A minibinder and its variants against a helix-turn-helix DNA binding domain protein

The starting design is a 73-residue minibinder that lays one strand alongside a strand of its target, a helix-turn-helix DNA binding domain protein, and rests a helix against a neighbouring target helix. All structures and binding outcomes here are computed predictions, and none comes from an experiment.

Target sequence: MTSLPTHITTEQRRTALRALGLPPALVQTVTVHQGDGVTAALYVLDREGRRIQHGDRTLTADVSIPAAEEVNTS

Starting design: SFFVARFRIEVENKRGEVVRLRAADRGKAPGASAAEILRLLFERGKRLLGRPPEPVTFTITANPDAAEAEADN

Backbone model:
Amino acid sequence: MTSLPTHITTEQRRTALRALGLPPALVQTVTVHQGDGVTAALYVLDREGRRIQHGDRTLTADVSIPAAEEVNTS
Amino acid sequence: SFFVARFRIEVENKRGEVVRLRAADRGKAPGASAAEILRLLFERGKRLLGRPPEPVTFTITANPDAAEAEADN
């Protein structure tokens, strides 16, 4: 493989987020630590499914997906 | 306008050096599985930051002005 793209598209972002188990439309921020797991900030929604605003901030909740623990065998 | 990027991607090494990978909304990059996309993010970031085999962190952040229009799952 010799032709790596120089950019990431919106659809590739969504595909990556789904592979991480995250709903793409709710993810404000995701951070992937190589070999150490994933953290994300997800938008919190009201009963109508809308993002909750307070002042100039959008409410988010932090989630963490740890690195797999059952893989460490020798 | 030309386009509004819906997200930004940053890759950071342990020394706090950060590079931004290009994000585009206008077209489709060559297709790739989810695993290949994640590998691309890490390898591209490491290449731009230099010195392998250092672990890196990548962060994808939705731009607030553009993300409101994004379709649900």

Along the binder's third strand and the loop leading into it, V56, F58, I60 and A62 form backbone hydrogen bonds with target Q34, V32, V30 and Q28, respectively. In another loop, binder R22 and A24 pair with the target backbone around I8 and T10. The binder's first strand and first helix add side-chain packing, with F7, I9 and L41 gathered around target I8.

The first design makes two loop mutations, D25F and A29D. Binder D25 hydrogen-bonds to target T10, while A29 only grazes target T9 and Q12. The pair is predicted to destabilize the complex, so the start remains the working design. No reliable binding mode emerges. Losing the aspartate's polar contact could matter, but so could the new charge at position 29.

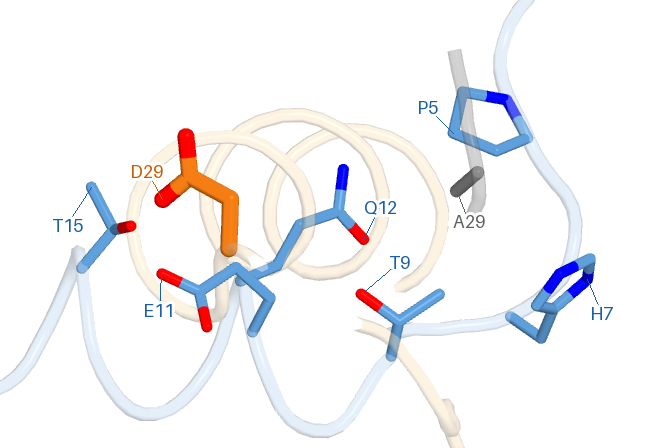
A29D is overlaid on the earlier pose near target T9, E11 and Q12, with the old side chain gray, the new one orange and target residues blue. These views use one predicted model apiece and draw its polar contacts as dashes; a bond that most other predictions lack is treated as absent in the text.

V56Y changes the residue just before the third strand, whose backbone bonds to target Q34. This mutation is predicted to destabilize the complex and is set aside. The binder's placement becomes uncertain. Tyrosine has the same backbone groups as valine, so its bulk or weaker preference for an extended conformation may be the trouble.

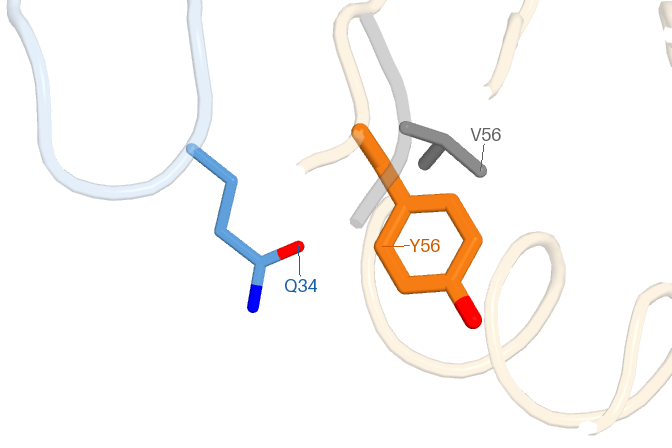
V56Y is shown beside target Q34.

Next come F7R and F42N. Binder F7 lies against target I8, T9, T10 and R13, and F42 covers target V32 and Q34. The prediction is a less stable complex, and both phenylalanines stay. The variant has no well-defined pose, plausibly because it gives up aromatic packing and brings a positive charge toward target R13.

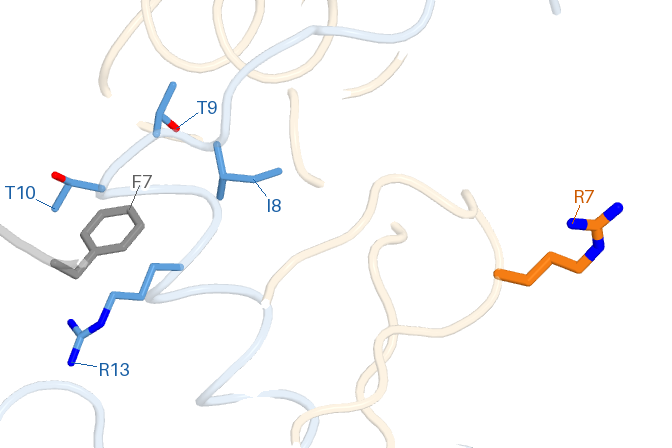
F7R is superposed on the earlier pose among target I8, T9, T10 and R13.

E68N alters the binder's second helix, where the glutamate just brushes target R51. It is predicted to stabilize the complex, and this becomes the working design. N68 makes no lasting contact with the target, and the hydrogen bond from binder D25 to target T10 disappears, so the contacts do not explain the gain.

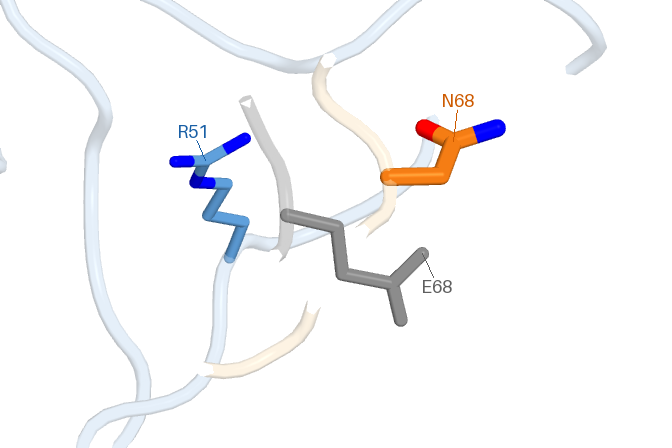
E68N is shown with target R51.

The following design combines A35V with F58Y. Binder A35, in the first helix, has no persistent target contact, whereas F58 meets target V32 through both backbone and side chain. Together they are predicted to destabilize the complex severely, and neither is kept. No dependable pose is found. The added hydroxyl may sit poorly in a nonpolar spot, or the branched valine may strain the helix.

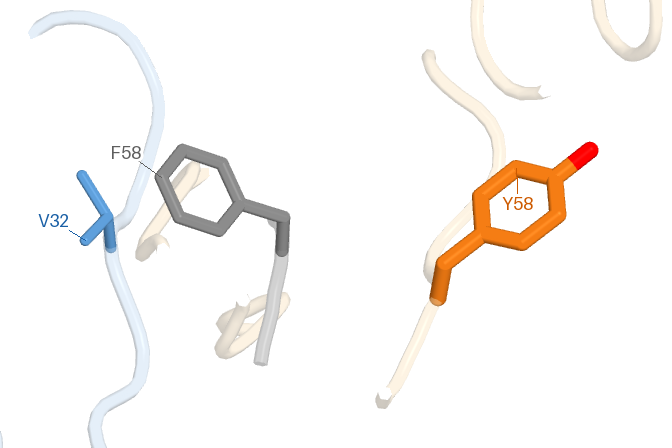
F58Y is laid onto the earlier pose next to target V32.

R22K and A62R involve both regions of backbone pairing. Binder R22 rests on target H7 and bonds to the I8 backbone, and A62 pairs with and touches target Q28. The combination is predicted to stabilize the complex, and both mutations join the working design. K22 preserves the old contacts. R62 keeps those with target Q28, reaches Y43 and hydrogen-bonds to the backbone of P24 and A25. Elsewhere, binder D25 regains its bond to target T10, and binder L40 leaves target P5. The arginine's reach is a plausible source of the gain, despite the like charges of target R13 and R51 nearby, but its effect is not isolated.

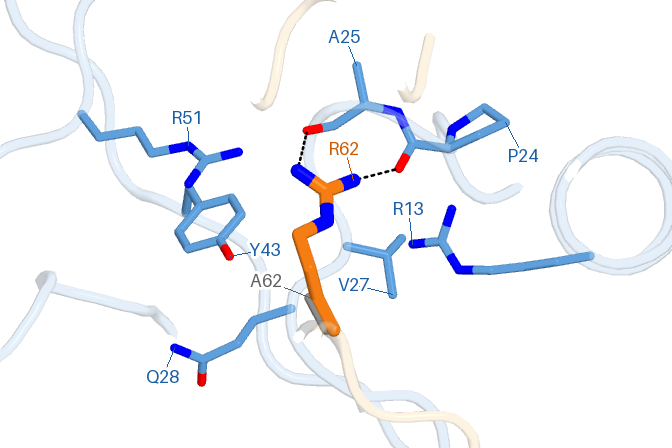
A62R is shown amid target R13, P24, A25, Q28, Y43 and R51.

T57S and R62L both fall in the third strand. Binder T57 touches and hydrogen-bonds to target H33, and R62 makes the contacts just described. A large predicted destabilization follows, leaving the working design as it is. The binder cannot be placed with confidence. Leucine has no way to make arginine's side-chain hydrogen bonds, and serine offers less packing than threonine, so either could contribute.

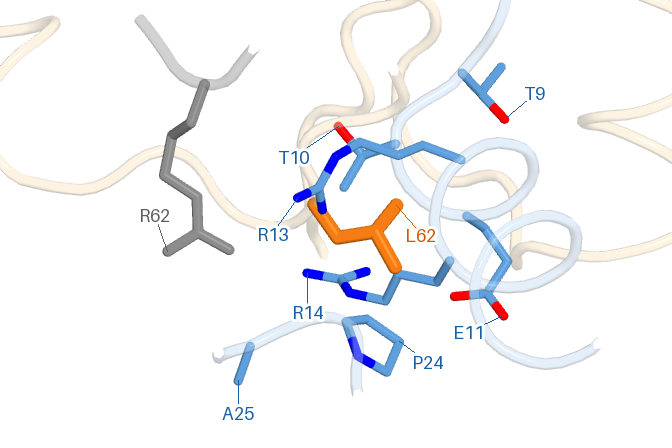
R62L is overlaid on the earlier pose, with target R13, R14, P24 and A25 among the residues drawn.

Another design changes two loop positions, K22P and A32M. Binder K22 contacts target H7 and the I8 backbone, while A32 has no regular partner on the target. These mutations are predicted to stabilize the complex and are carried forward. P22 retains the lysine's contacts, and M32 now lies against target P5. Proline may stiffen the loop in a suitable shape, and methionine may help by adding nonpolar contact.

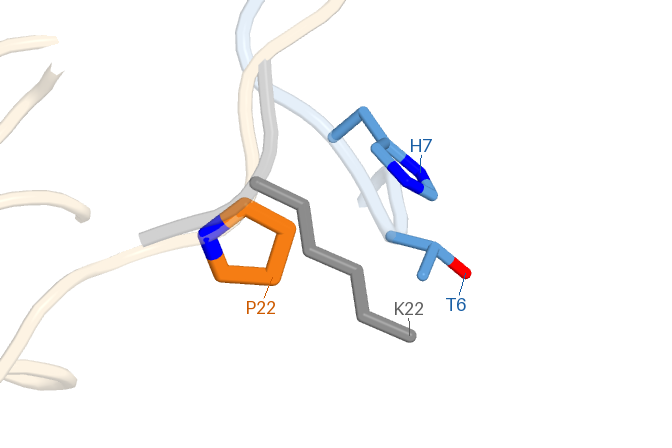
K22P is shown next to target T6 and H7.

L38M and I60L exchange one hydrophobic residue for another. Binder L38 lightly touches target A16 and L20, and I60 sits against target R13 and V30 while pairing with the V30 backbone. The complex is predicted to be strongly destabilized, and the pair is dropped. With no trustworthy pose, one can only suggest that isoleucine's shape and strand preference matter here, or that methionine fits less well on the helix.

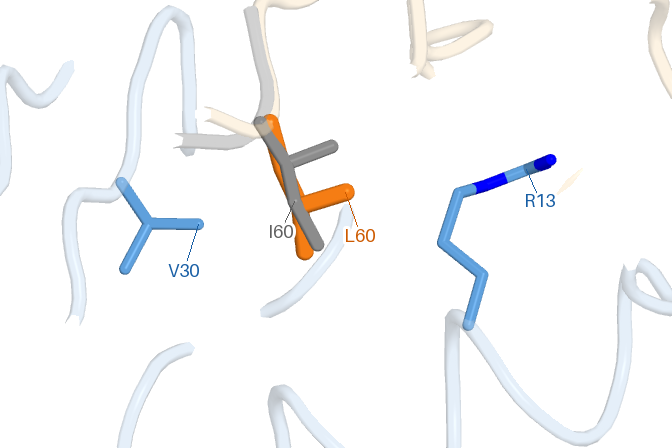
I60L is shown with target R13 and V30.

D25H comes with R62A, which restores the starting alanine. Binder D25 has a backbone hydrogen bond with target T10. In the working design, R62 bonds to the backbone of target P24, V27 and Q28 and leans on Q28 and Y43. This design is predicted to destabilize the complex greatly and is not adopted. Its binding mode is unresolved. Losing the arginine's contacts probably costs something, but earlier designs dock with A62, so the histidine may share the blame.

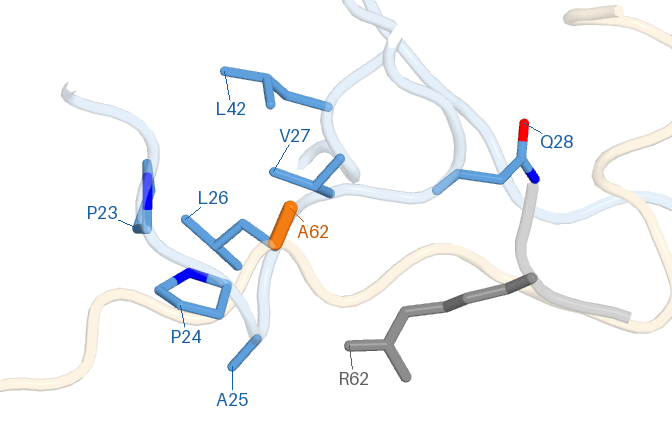
R62A is superposed on the earlier pose near target P24, A25, V27 and Q28.

T59L is a single mutation in the third strand, at a threonine that hydrogen-bonds to target T31. On its own it is predicted to destabilize the complex sharply, so T59 stays. No clear pose survives. Leucine lacks both the hydroxyl and the strand-favoring branch next to the backbone, and either loss could account for the result.

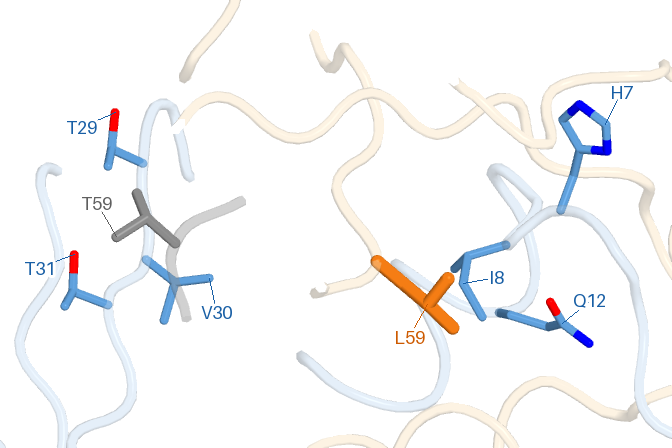
T59L is laid onto the earlier pose, with target T29, V30 and T31 among the residues drawn.

A23Y and T61L enlarge two side chains. Binder A23 skims target H7 and I8, and T61 makes glancing contact with target Q28 and T29. Predicted stability falls steeply, and both mutations are discarded. The variant finds no convincing placement. Each position lies between residues that pair with the target backbone, so extra bulk might disturb that pairing.

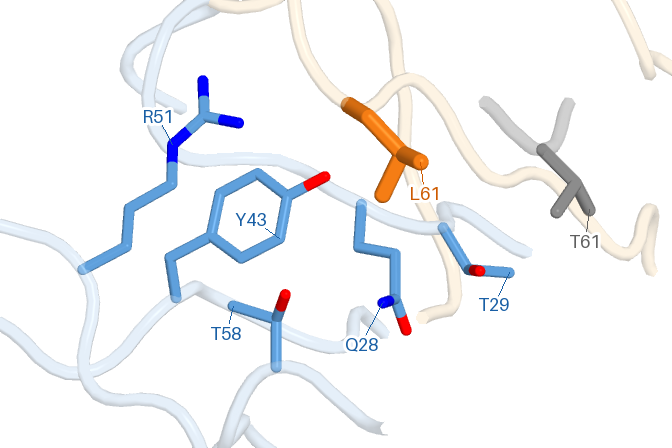
T61L is overlaid on the earlier pose near target Q28, T29, Y43 and R51.

E36T is then paired with I60Y. Binder E36, in the first helix, has no consistent target contact, while I60 rests on target R13 and V30. The mutations are predicted to destabilize the complex heavily, and the working design stands. The new contacts cannot be read reliably. Tyrosine may be too large for the isoleucine's site, although threonine could also weaken the helix.

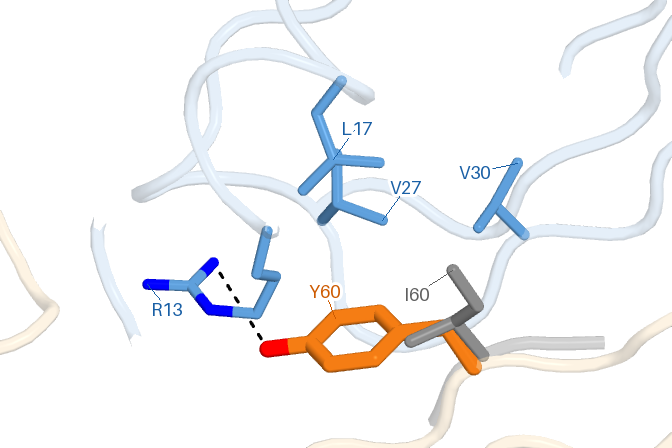
I60Y is shown among target R13, L17, V27 and V30.

T59Q and I60R change adjacent binder residues, the threonine that bonds to target T31 and the isoleucine against target R13 and V30. The computed complex is far less stable, and neither mutation is retained. The pose is again uncertain. Arginine would bring a like charge close to target R13, and both substitutions remove β-branched residues, as in the other unfavorable changes at these positions.

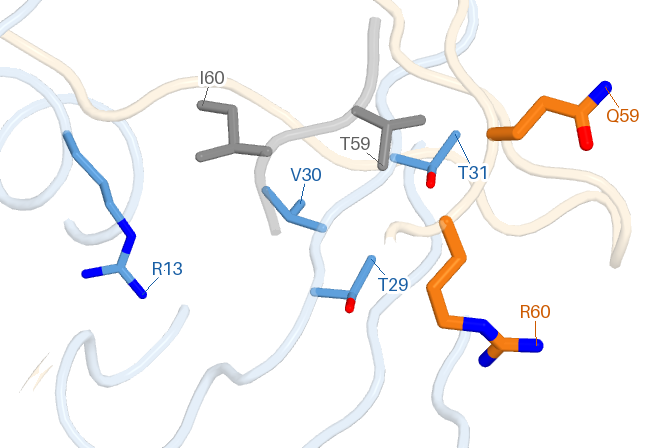
I60R and T59Q are superposed on the earlier pose beside target R13, T29, V30 and T31.

F58V is combined with N73M. Binder F58 packs against and pairs with target V32, and the C-terminal N73 touches target R14 and makes a backbone hydrogen bond with it. The pair is predicted to stabilize the complex and enters the working design. Both new residues keep the backbone bonds but lose the packing. Binder L40, P55 and R62 also lose contacts with target I8, Q34 and V27, respectively. Contacts therefore do not account for the improvement, though valine's preference for strands may contribute.

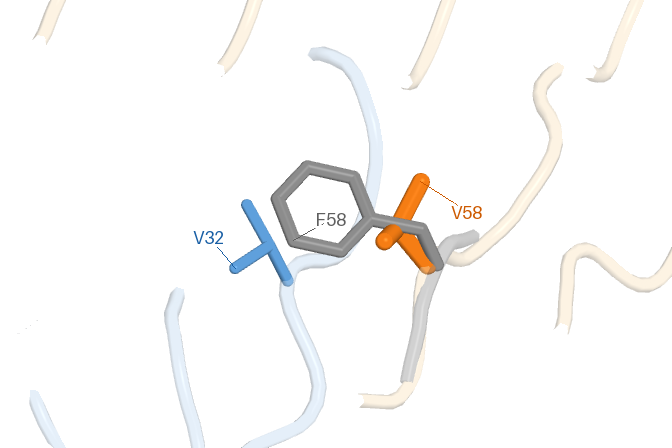
F58V is shown against target V32.

F7Y and V58I each add a small group. Binder F7 lies on target T9, T10 and R13, and V58 pairs with the backbone of target V32. This design is predicted to destabilize the complex by a wide margin and is left behind. Yet Y7 keeps its packing and adds hydrogen bonds to the backbone of target I8, T9 and T10, while I58 holds the strand pairing. Binder R44 gains contact with target T6, binder A34 loses target T15, and binder R62 shifts a bond from target A25 to V27. These changes offer no clear explanation, although burying a hydroxyl can cost more than its hydrogen bonds repay.

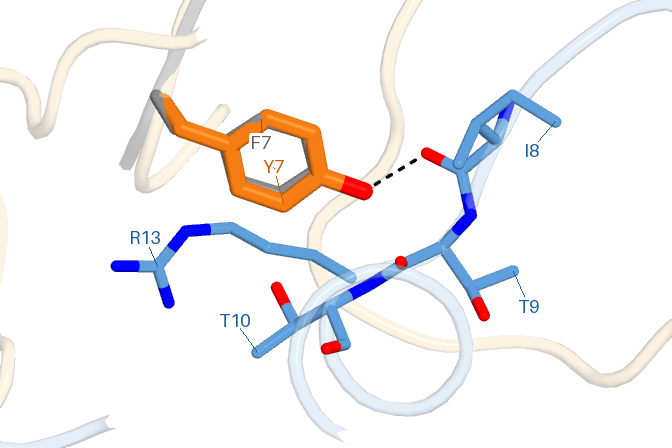
F7Y is shown with target I8, T9, T10 and R13.

The best design overall carries R22P, A32M, F58V, A62R, E68N and N73M, and is predicted to form a far more stable complex than the start.

Final design: SFFVARFRIEVENKRGEVVRLPAADRGKAPGMSAAEILRLLFERGKRLLGRPPEPVTVTITRNPDAANAEADM

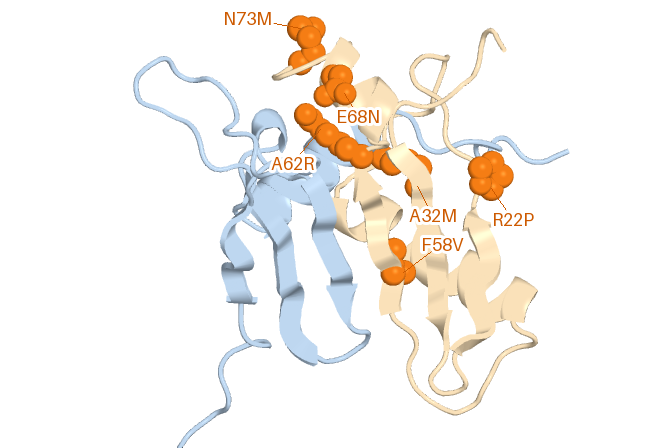
The final complex is shown with the target pale blue, the binder pale orange and the side chains that differ from the start as orange spheres.

Against this target, the predictions favor backbone pairing in two places: binder positions 56 to 62 along target Q34 to Q28, and binder positions 22 and 24 at target I8 and T10. The first stretch does best with β-branched side chains, namely V56, T57, V58, T59, I60 and T61, with single mutations directly supporting V56 and T59. It ends in an arginine at 62 that reaches the backbone of target P24 and A25. In the binder's loops, the favored residues are proline at 22, alanine at 23, aspartate at 25 to bond with target T10, and methionine at 32 against target P5. Nonpolar binder residues F7, I9, I37, L41 and F42 supply the surrounding packing.

The predictions argue against tyrosine at binder position 56 and leucine at 59. Less firmly, since those mutations come in pairs, they also disfavor polar replacements for F7 and F42, rings at 23 and 25, and giving up I60 or R62. An added hydrogen bond is no guarantee of better predicted binding, and even a conservative swap along the paired strand deserves caution.